# Side-chain replacements in a nanobody directed at a pirin domain protein

The target is a Pirin C-terminal domain-containing protein from Gammaproteobacteria.

Target sequence: MRKTFEFEVKGHNVKITNSWFSGAKLYVNGDLKDTDKTRVARGDVALLATNLGEAGFLQIKPLSTPFTVEMDAYLVVGNNSEHVYSSHKQLNQ

Starting nanobody, numbered sequentially along the chain: QVQLQESGGGLVQAGGSLRLSCAVSGITVSTSFLYWYRQAPGKQRELVAIISSKGQIYYADSAKGRFTISRDNTKNTVYLQMDNLKPEDTAVYYCNADRSDGDYWGQGTQVTVSS

In silico complex, binder last:
Amino acid sequence: MRKTFEFEVKGHNVKITNSWFSGAKLYVNGDLKDTDKTRVARGDVALLATNLGEAGFLQIKPLSTPFTVEMDAYLVVGNNSEHVYSSHKQLNQ
Amino acid sequence: QVQLQESGGGLVQAGGSLRLSCAVSGITVSTSFLYWYRQAPGKQRELVAIISSKGQIYYADSAKGRFTISRDNTKNTVYLQMDNLKPEDTAVYYCNADRSDGDYWGQGTQVTVSS
């Protein structure tokens, strides 16, 4: 079973895929940037990341639930970590 | 159990260099995100650098071009090479591993840069 998460941040197209057997994969503009095979993720720790250059450092915090996985993405610039995507929460600007 | 121990701080003249080490036990650096922070007296703690489990690196603007984060997976150690040091770099430097099983911090190492 495979779940896909897609969003845009600062002009970059981000895609995360998660499957039972291959784990999580982070793609930016079609290029694979990171992978993670953590089986149970608690949602508050970055497990995948990639540098987006001038846009900042993208961190992905997977959350395992009994039935599925959710993803939260944060963009780090200096001391600021902005929550830029959630598959399960409503984000305000 | 889990320990992070910074070393390599000290007193150095402006323009000089120091290499900080963070020796890690109880967890594996190659499966962790490792962070360097610093805090000067009376100031907010600030992020210096990040290295991801797969080696992706971020530097705060204050560190870019002067500092280099690295790690040695065989020694389970993370480094911060600091070049061209300035008095404003004076702070206690902390390493941190933020993991699914806990948020781990070292005791810090003092860096003092004299003019």

All structures and outcomes here are computed predictions, and none has been tested in the laboratory.

Trial 1. The first replacement is F to Y at nanobody position 33, in CDR1, where the ring rests on target residues A46, L47, L48 and A49. Compared with the parent, meaning the best design so far, this is predicted to be very damaging. No reliable complex is obtained, perhaps because the added hydroxyl fits poorly on this nonpolar patch.

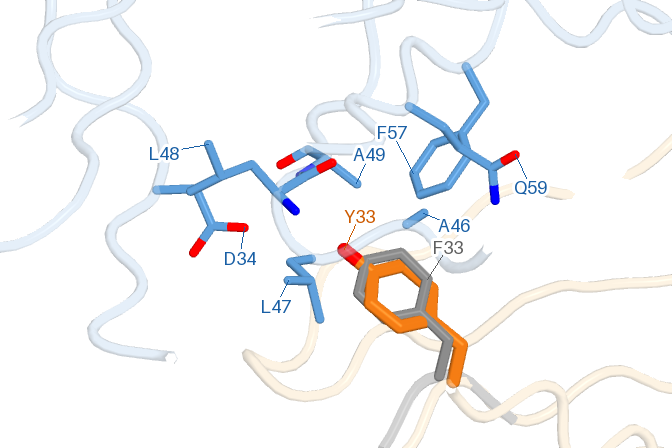
F to Y at position 33 near target A46 to A49, with the old side chain gray, the new one orange and target residues blue. The close-ups each come from a single predicted structure, whose polar contacts are dashed; only those that persist from model to model count as bonds in the text.

Trial 2. D to G at position 98 removes a CDR3 side chain that only grazes target D44 and V45. The change is predicted to be highly advantageous, and the variant becomes the parent. G98 remains marginal, but nanobody Q56 gains a hydrogen bond to the backbone of target K33. Losing a negative charge near D44 may help, as may a more flexible loop.

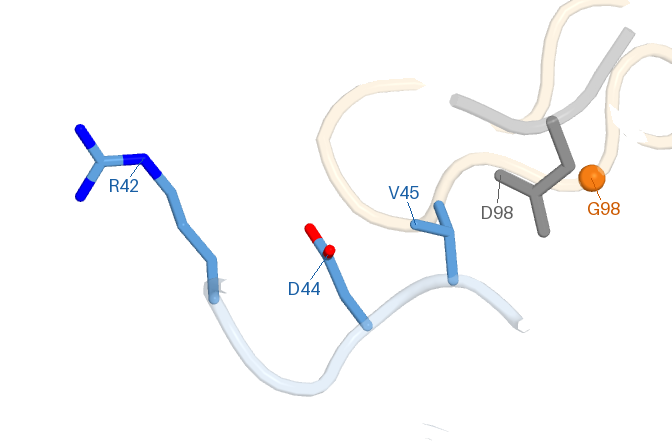
D to G at position 98, with target R42, D44 and V45.

Trial 3. S to Y at position 52, in CDR2, is paired with G to I at position 98. The serine lightly touches target A49, and the glycine D44 and V45. Together they are predicted to be very harmful, leaving the binding mode uncertain. Both add bulk, so crowding at either site is plausible.

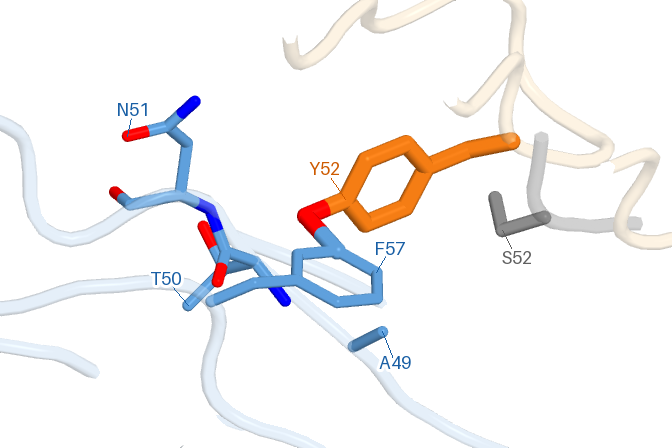
S to Y at position 52, with target A49, T50, N51 and F57.

Trial 4. The replacements are F to I at position 33 and Y to A at position 58. F33 covers target A46 to A49 and Q59, while Y58, in CDR2, lies against F57 and V76 and hydrogen-bonds to the G78 backbone. The pair is predicted to be severely damaging and gives no dependable structure. Removing both rings probably sacrifices much packing.

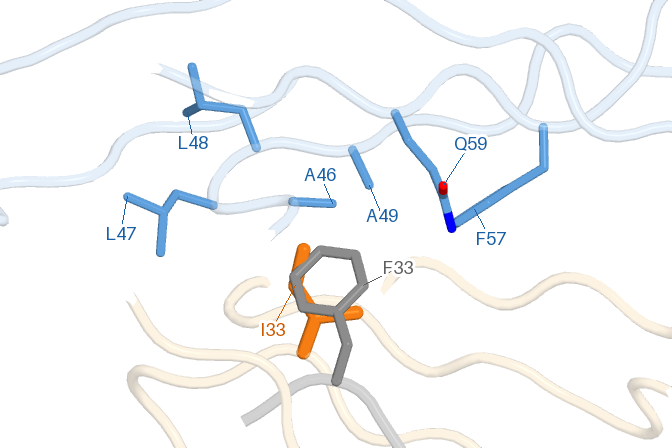
F to I at position 33, with target A46 to A49, F57 and Q59.

Trial 5. Y to M at position 35, in CDR1, accompanies S to G at position 100, in CDR3. The tyrosine hydrogen-bonds to target Q59, and the serine just reaches D44. This combination is predicted to be very harmful, with no credible placement on the target. Methionine lacks the tyrosine hydroxyl, though a looser CDR3 could also be responsible.

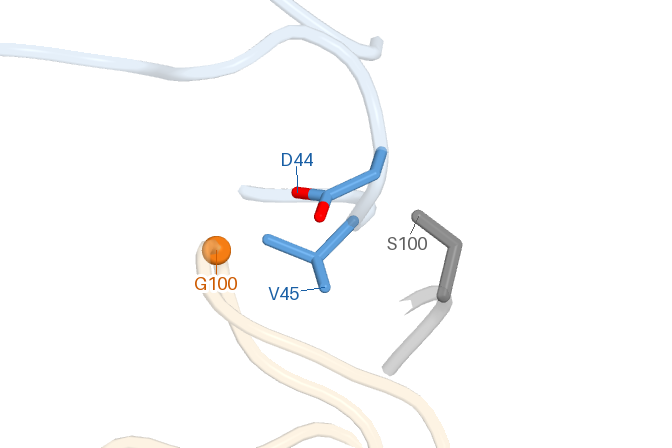
S to G at position 100, overlaid on the parent's pose, with target D44 and V45.

Trial 6. I to V at position 57 shortens a CDR2 residue that forms a backbone hydrogen bond with target N51. The replacement is predicted to be tolerated, with no real gain, so the parent stays. V57 keeps the bond, as is reasonable for a contact made through the main chain.

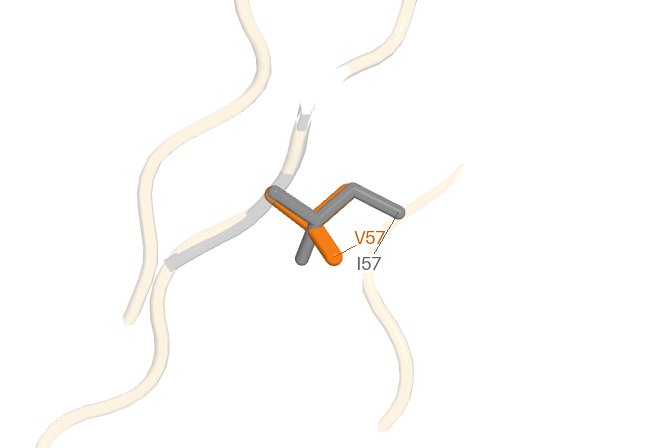
I to V at position 57, with no target residue near enough to show.

Trial 7. Y to V at position 58 alters the residue that contacts target F57, V76 and the G78 backbone. This single replacement is predicted to be very damaging, and the complex can no longer be modelled with confidence. Valine is nonpolar, but it probably lacks the reach of the ring and has no hydroxyl to offer G78.

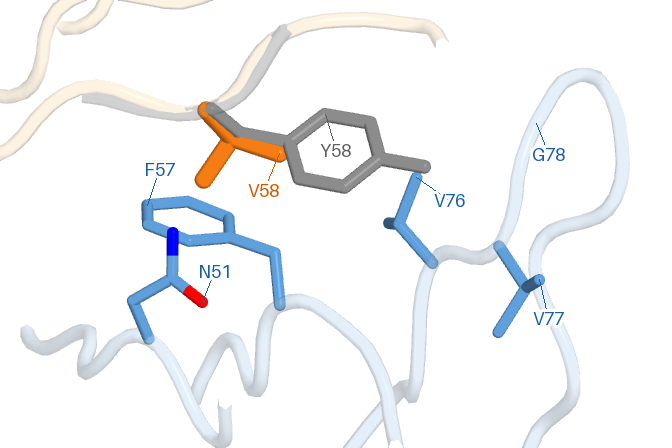
Y to V at position 58, overlaid on the parent's pose, with target F57, V76 and G78.

Trial 8. F to V at position 33 is combined with S to R at position 100. F33 sits on target A46 to A49 and Q59, and S100 at the fringe of D44. The result is predicted to be strongly harmful. V33 only brushes A46 and Q59, R100 leans on target T38, and nanobody K54 loses its hydrogen bond to the target T35 backbone. The new contact apparently cannot offset these losses.

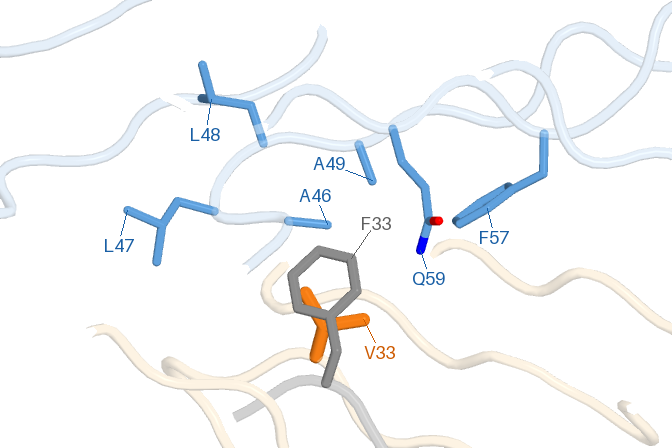
F to V at position 33, with target A46 to A49 and Q59.

Trial 9. F to L at position 33, on the same patch, comes with R to V at position 99, where the CDR3 arginine rests on target V45. These replacements are predicted to be damaging. L33 holds target A46, A49 and Q59 but misses L47 and L48, and V99 hardly reaches D44 and V45. Nanobody I50 gains contact with target V76, while Q56 loses its bond to target K33. Leucine seems only a partial substitute for the ring, although the shorter residue at 99 may share the cost.

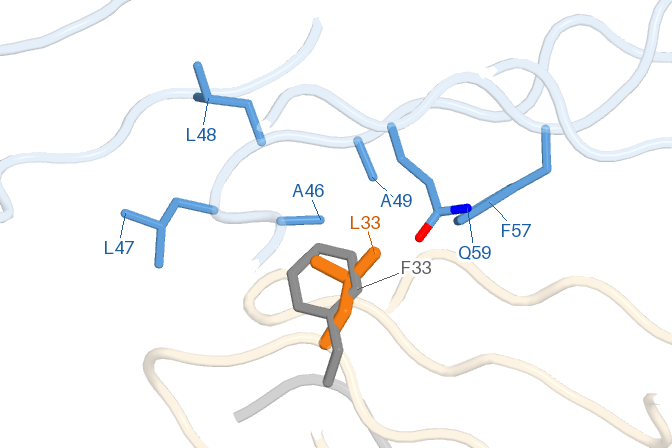
F to L at position 33, with target A46 to A49 and Q59.

Trial 10. F to V at position 33 is now joined by I to K at position 57, the residue bonded to target N51. The variant is predicted to be very harmful. K57 preserves that bond, but V33 merely skims target V45, A46 and Q59, and nanobody Y58 leaves target V76. Nanobody L47 and I50 gain packing on target G78 and V76, respectively, and K54 forms a salt bridge with target D36. These gains seem not to make up for the weakened aromatic packing.

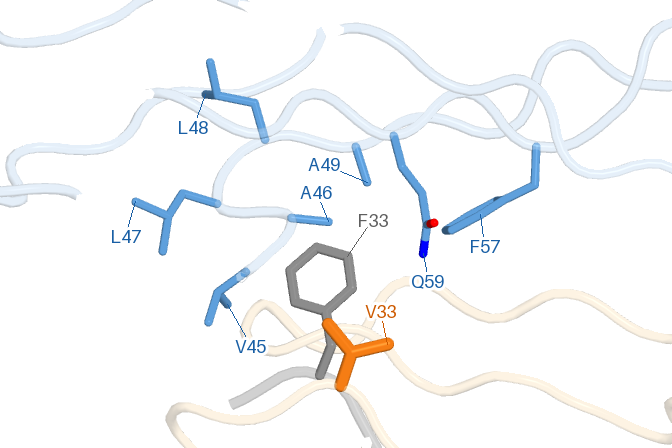
F to V at position 33, with target V45 to A49 and Q59.

Trial 11. F to N at position 33 is made with Q to K at position 56. F33 covers the nonpolar patch, while Q56, in CDR2, packs against target T50 and F57 and hydrogen-bonds to the backbones of K33, A49 and N51. The pair is predicted to be highly damaging and yields no trustworthy complex. Asparagine probably suits the patch poorly, and lysine cannot both donate and accept hydrogen bonds as glutamine does.

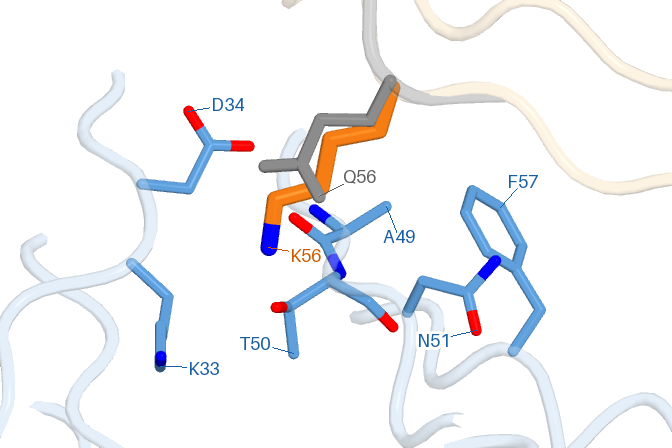
Q to K at position 56, overlaid on the parent's pose, with target K33, A49, T50, N51 and F57.

Trial 12. Q to D at position 56, within that network, is paired with D to R at position 101, a CDR3 aspartate close to the like-charged target D44. Together they are predicted to be very harmful, and the docking is unresolved. Aspartate is shorter than glutamine and lacks its donor group, which may outweigh any benefit of reversing the charge at 101.

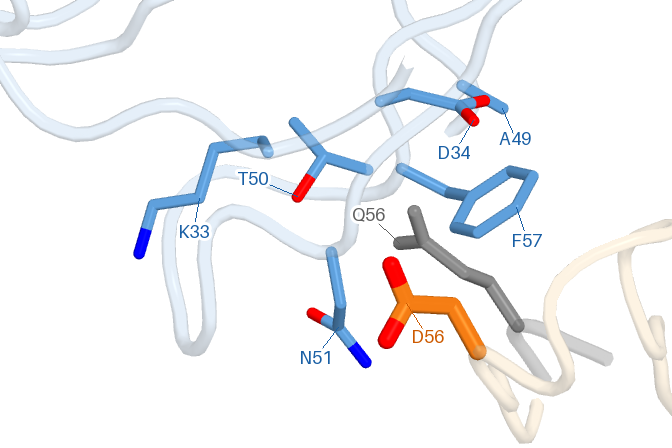
Q to D at position 56, with target K33, A49, T50, N51 and F57.

Trial 13. The replacements are I to T at position 57, which bonds to target N51, and D to E at position 101, near target D44. They are predicted to be helpful, and both pass into a new parent. T57 retains the backbone bond, and E101 makes no persistent target contact. Reduced repulsion from D44 is a possible reason, but neither replacement is tested alone.

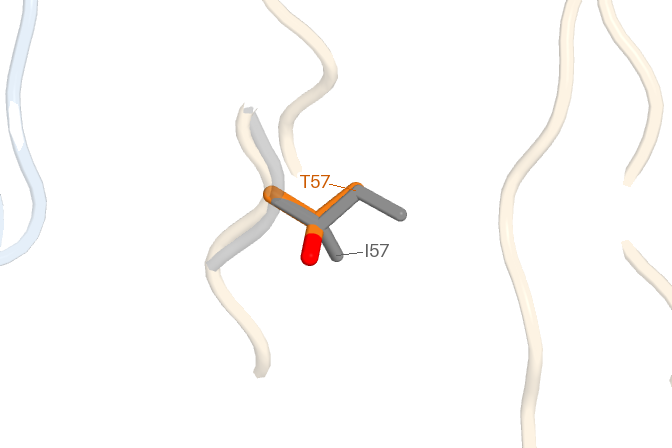
I to T at position 57, with no target residue near enough to show.

Trial 14. K to R at position 54, in CDR2, is combined with T to I at position 57. In the parent, K54 hydrogen-bonds to the target T35 backbone, and T57 to target N51. The pair is predicted to be harmless but no improvement, and is not retained. Both bonds persist and R54 adds packing on target D34, so the similar outcome fits a little-changed interface.

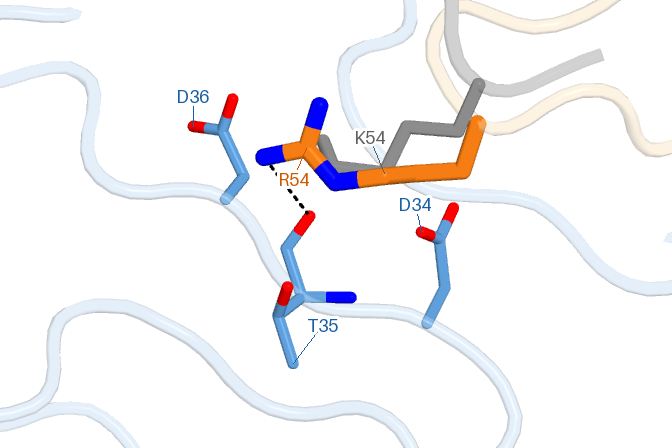
K to R at position 54, with target D34, T35 and D36.

Trial 15. K to R at position 54, beside target T35, is this time accompanied by S to T at position 100, which has no lasting target contact. This combination is predicted to be advantageous and becomes the parent. R54 lies along target D34, T35 and D36, forms salt bridges with both aspartates, and hydrogen-bonds to the backbones of target T35 and L47. T100 stays clear of the target. Arginine's broad, positive end plausibly suits this acidic strand, but the bridges are absent in trial 14, so the gain cannot be assigned to R54 alone.

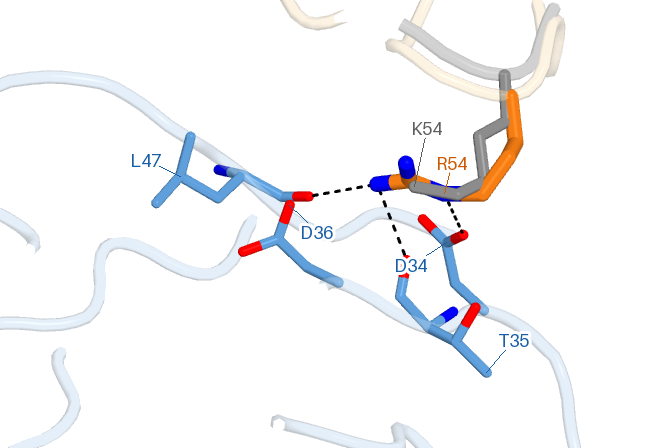
K to R at position 54, with target D34, T35, D36 and L47.

Trial 16. Y to D at position 35 is made with R to K at position 99. Y35 hydrogen-bonds to target Q59, while R99 now forms a salt bridge with D44 and rests on V45. The outcome is predicted to be severely damaging, with no well-defined complex. Lysine keeps the charge, which makes the lost tyrosine the likelier cause, although this is unproven.

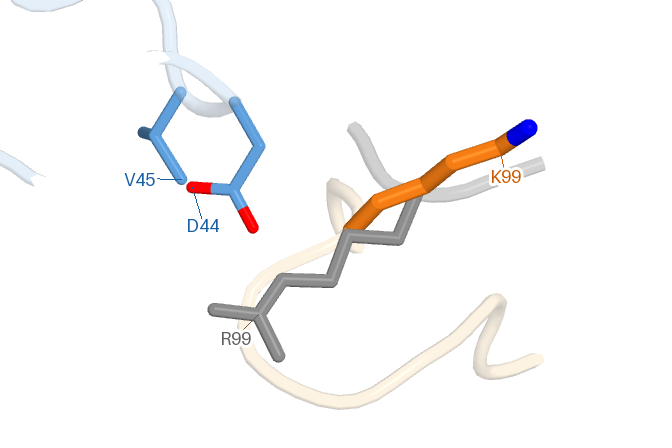
R to K at position 99, with target D44 and V45.

Trial 17. F to Y at position 33 is paired with Y to R at position 58, altering the rings on target A46 to A49 and on target F57 and V76. The pair is predicted to be very harmful, and no convincing arrangement emerges. Y33 is already damaging alone in trial 1, so the effect of R58 cannot be separated.

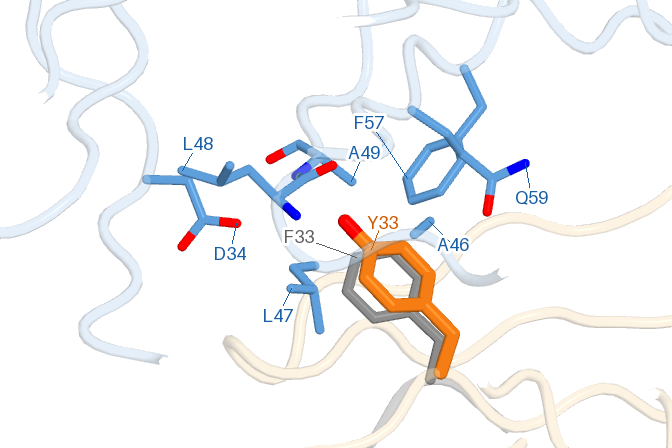
F to Y at position 33, overlaid on the parent's pose, with target A46 to A49 and Q59.

The best design is that of trial 15, which carries R54, T57, G98, T100 and E101. It is predicted to be far better than the start, and its interface is modelled with confidence.

Final sequence: QVQLQESGGGLVQAGGSLRLSCAVSGITVSTSFLYWYRQAPGKQRELVAIISSRGQTYYADSAKGRFTISRDNTKNTVYLQMDNLKPEDTAVYYCNAGRTEGDYWGQGTQVTVSS

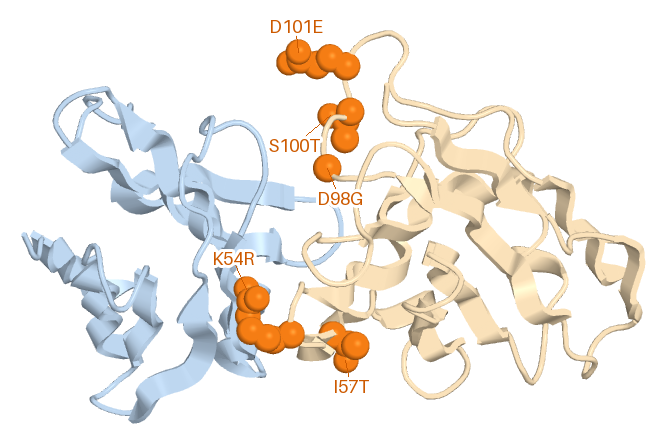
The final complex, with the target pale blue, the nanobody pale orange and the side chains that differ from the start as orange spheres.

Against this target, the predictions favor phenylalanine at nanobody position 33, covering target A46 to A49, and tyrosine at 58, against target F57, V76 and G78. They also favor keeping Y35 for its bond to target Q59 and Q56 for its bonds to the target backbone, although those two are replaced only in pairs. Arginines at 54 and 99 complement target D34 and D36, and D44, respectively. Position 57 bonds through its backbone and accepts isoleucine, valine or threonine. Glycine at 98 gives the clearest predicted gain. The features to avoid are a smaller or more polar residue at 33, loss of the ring at 58, and aspartate at 98, and probably also at 101, beside target D44.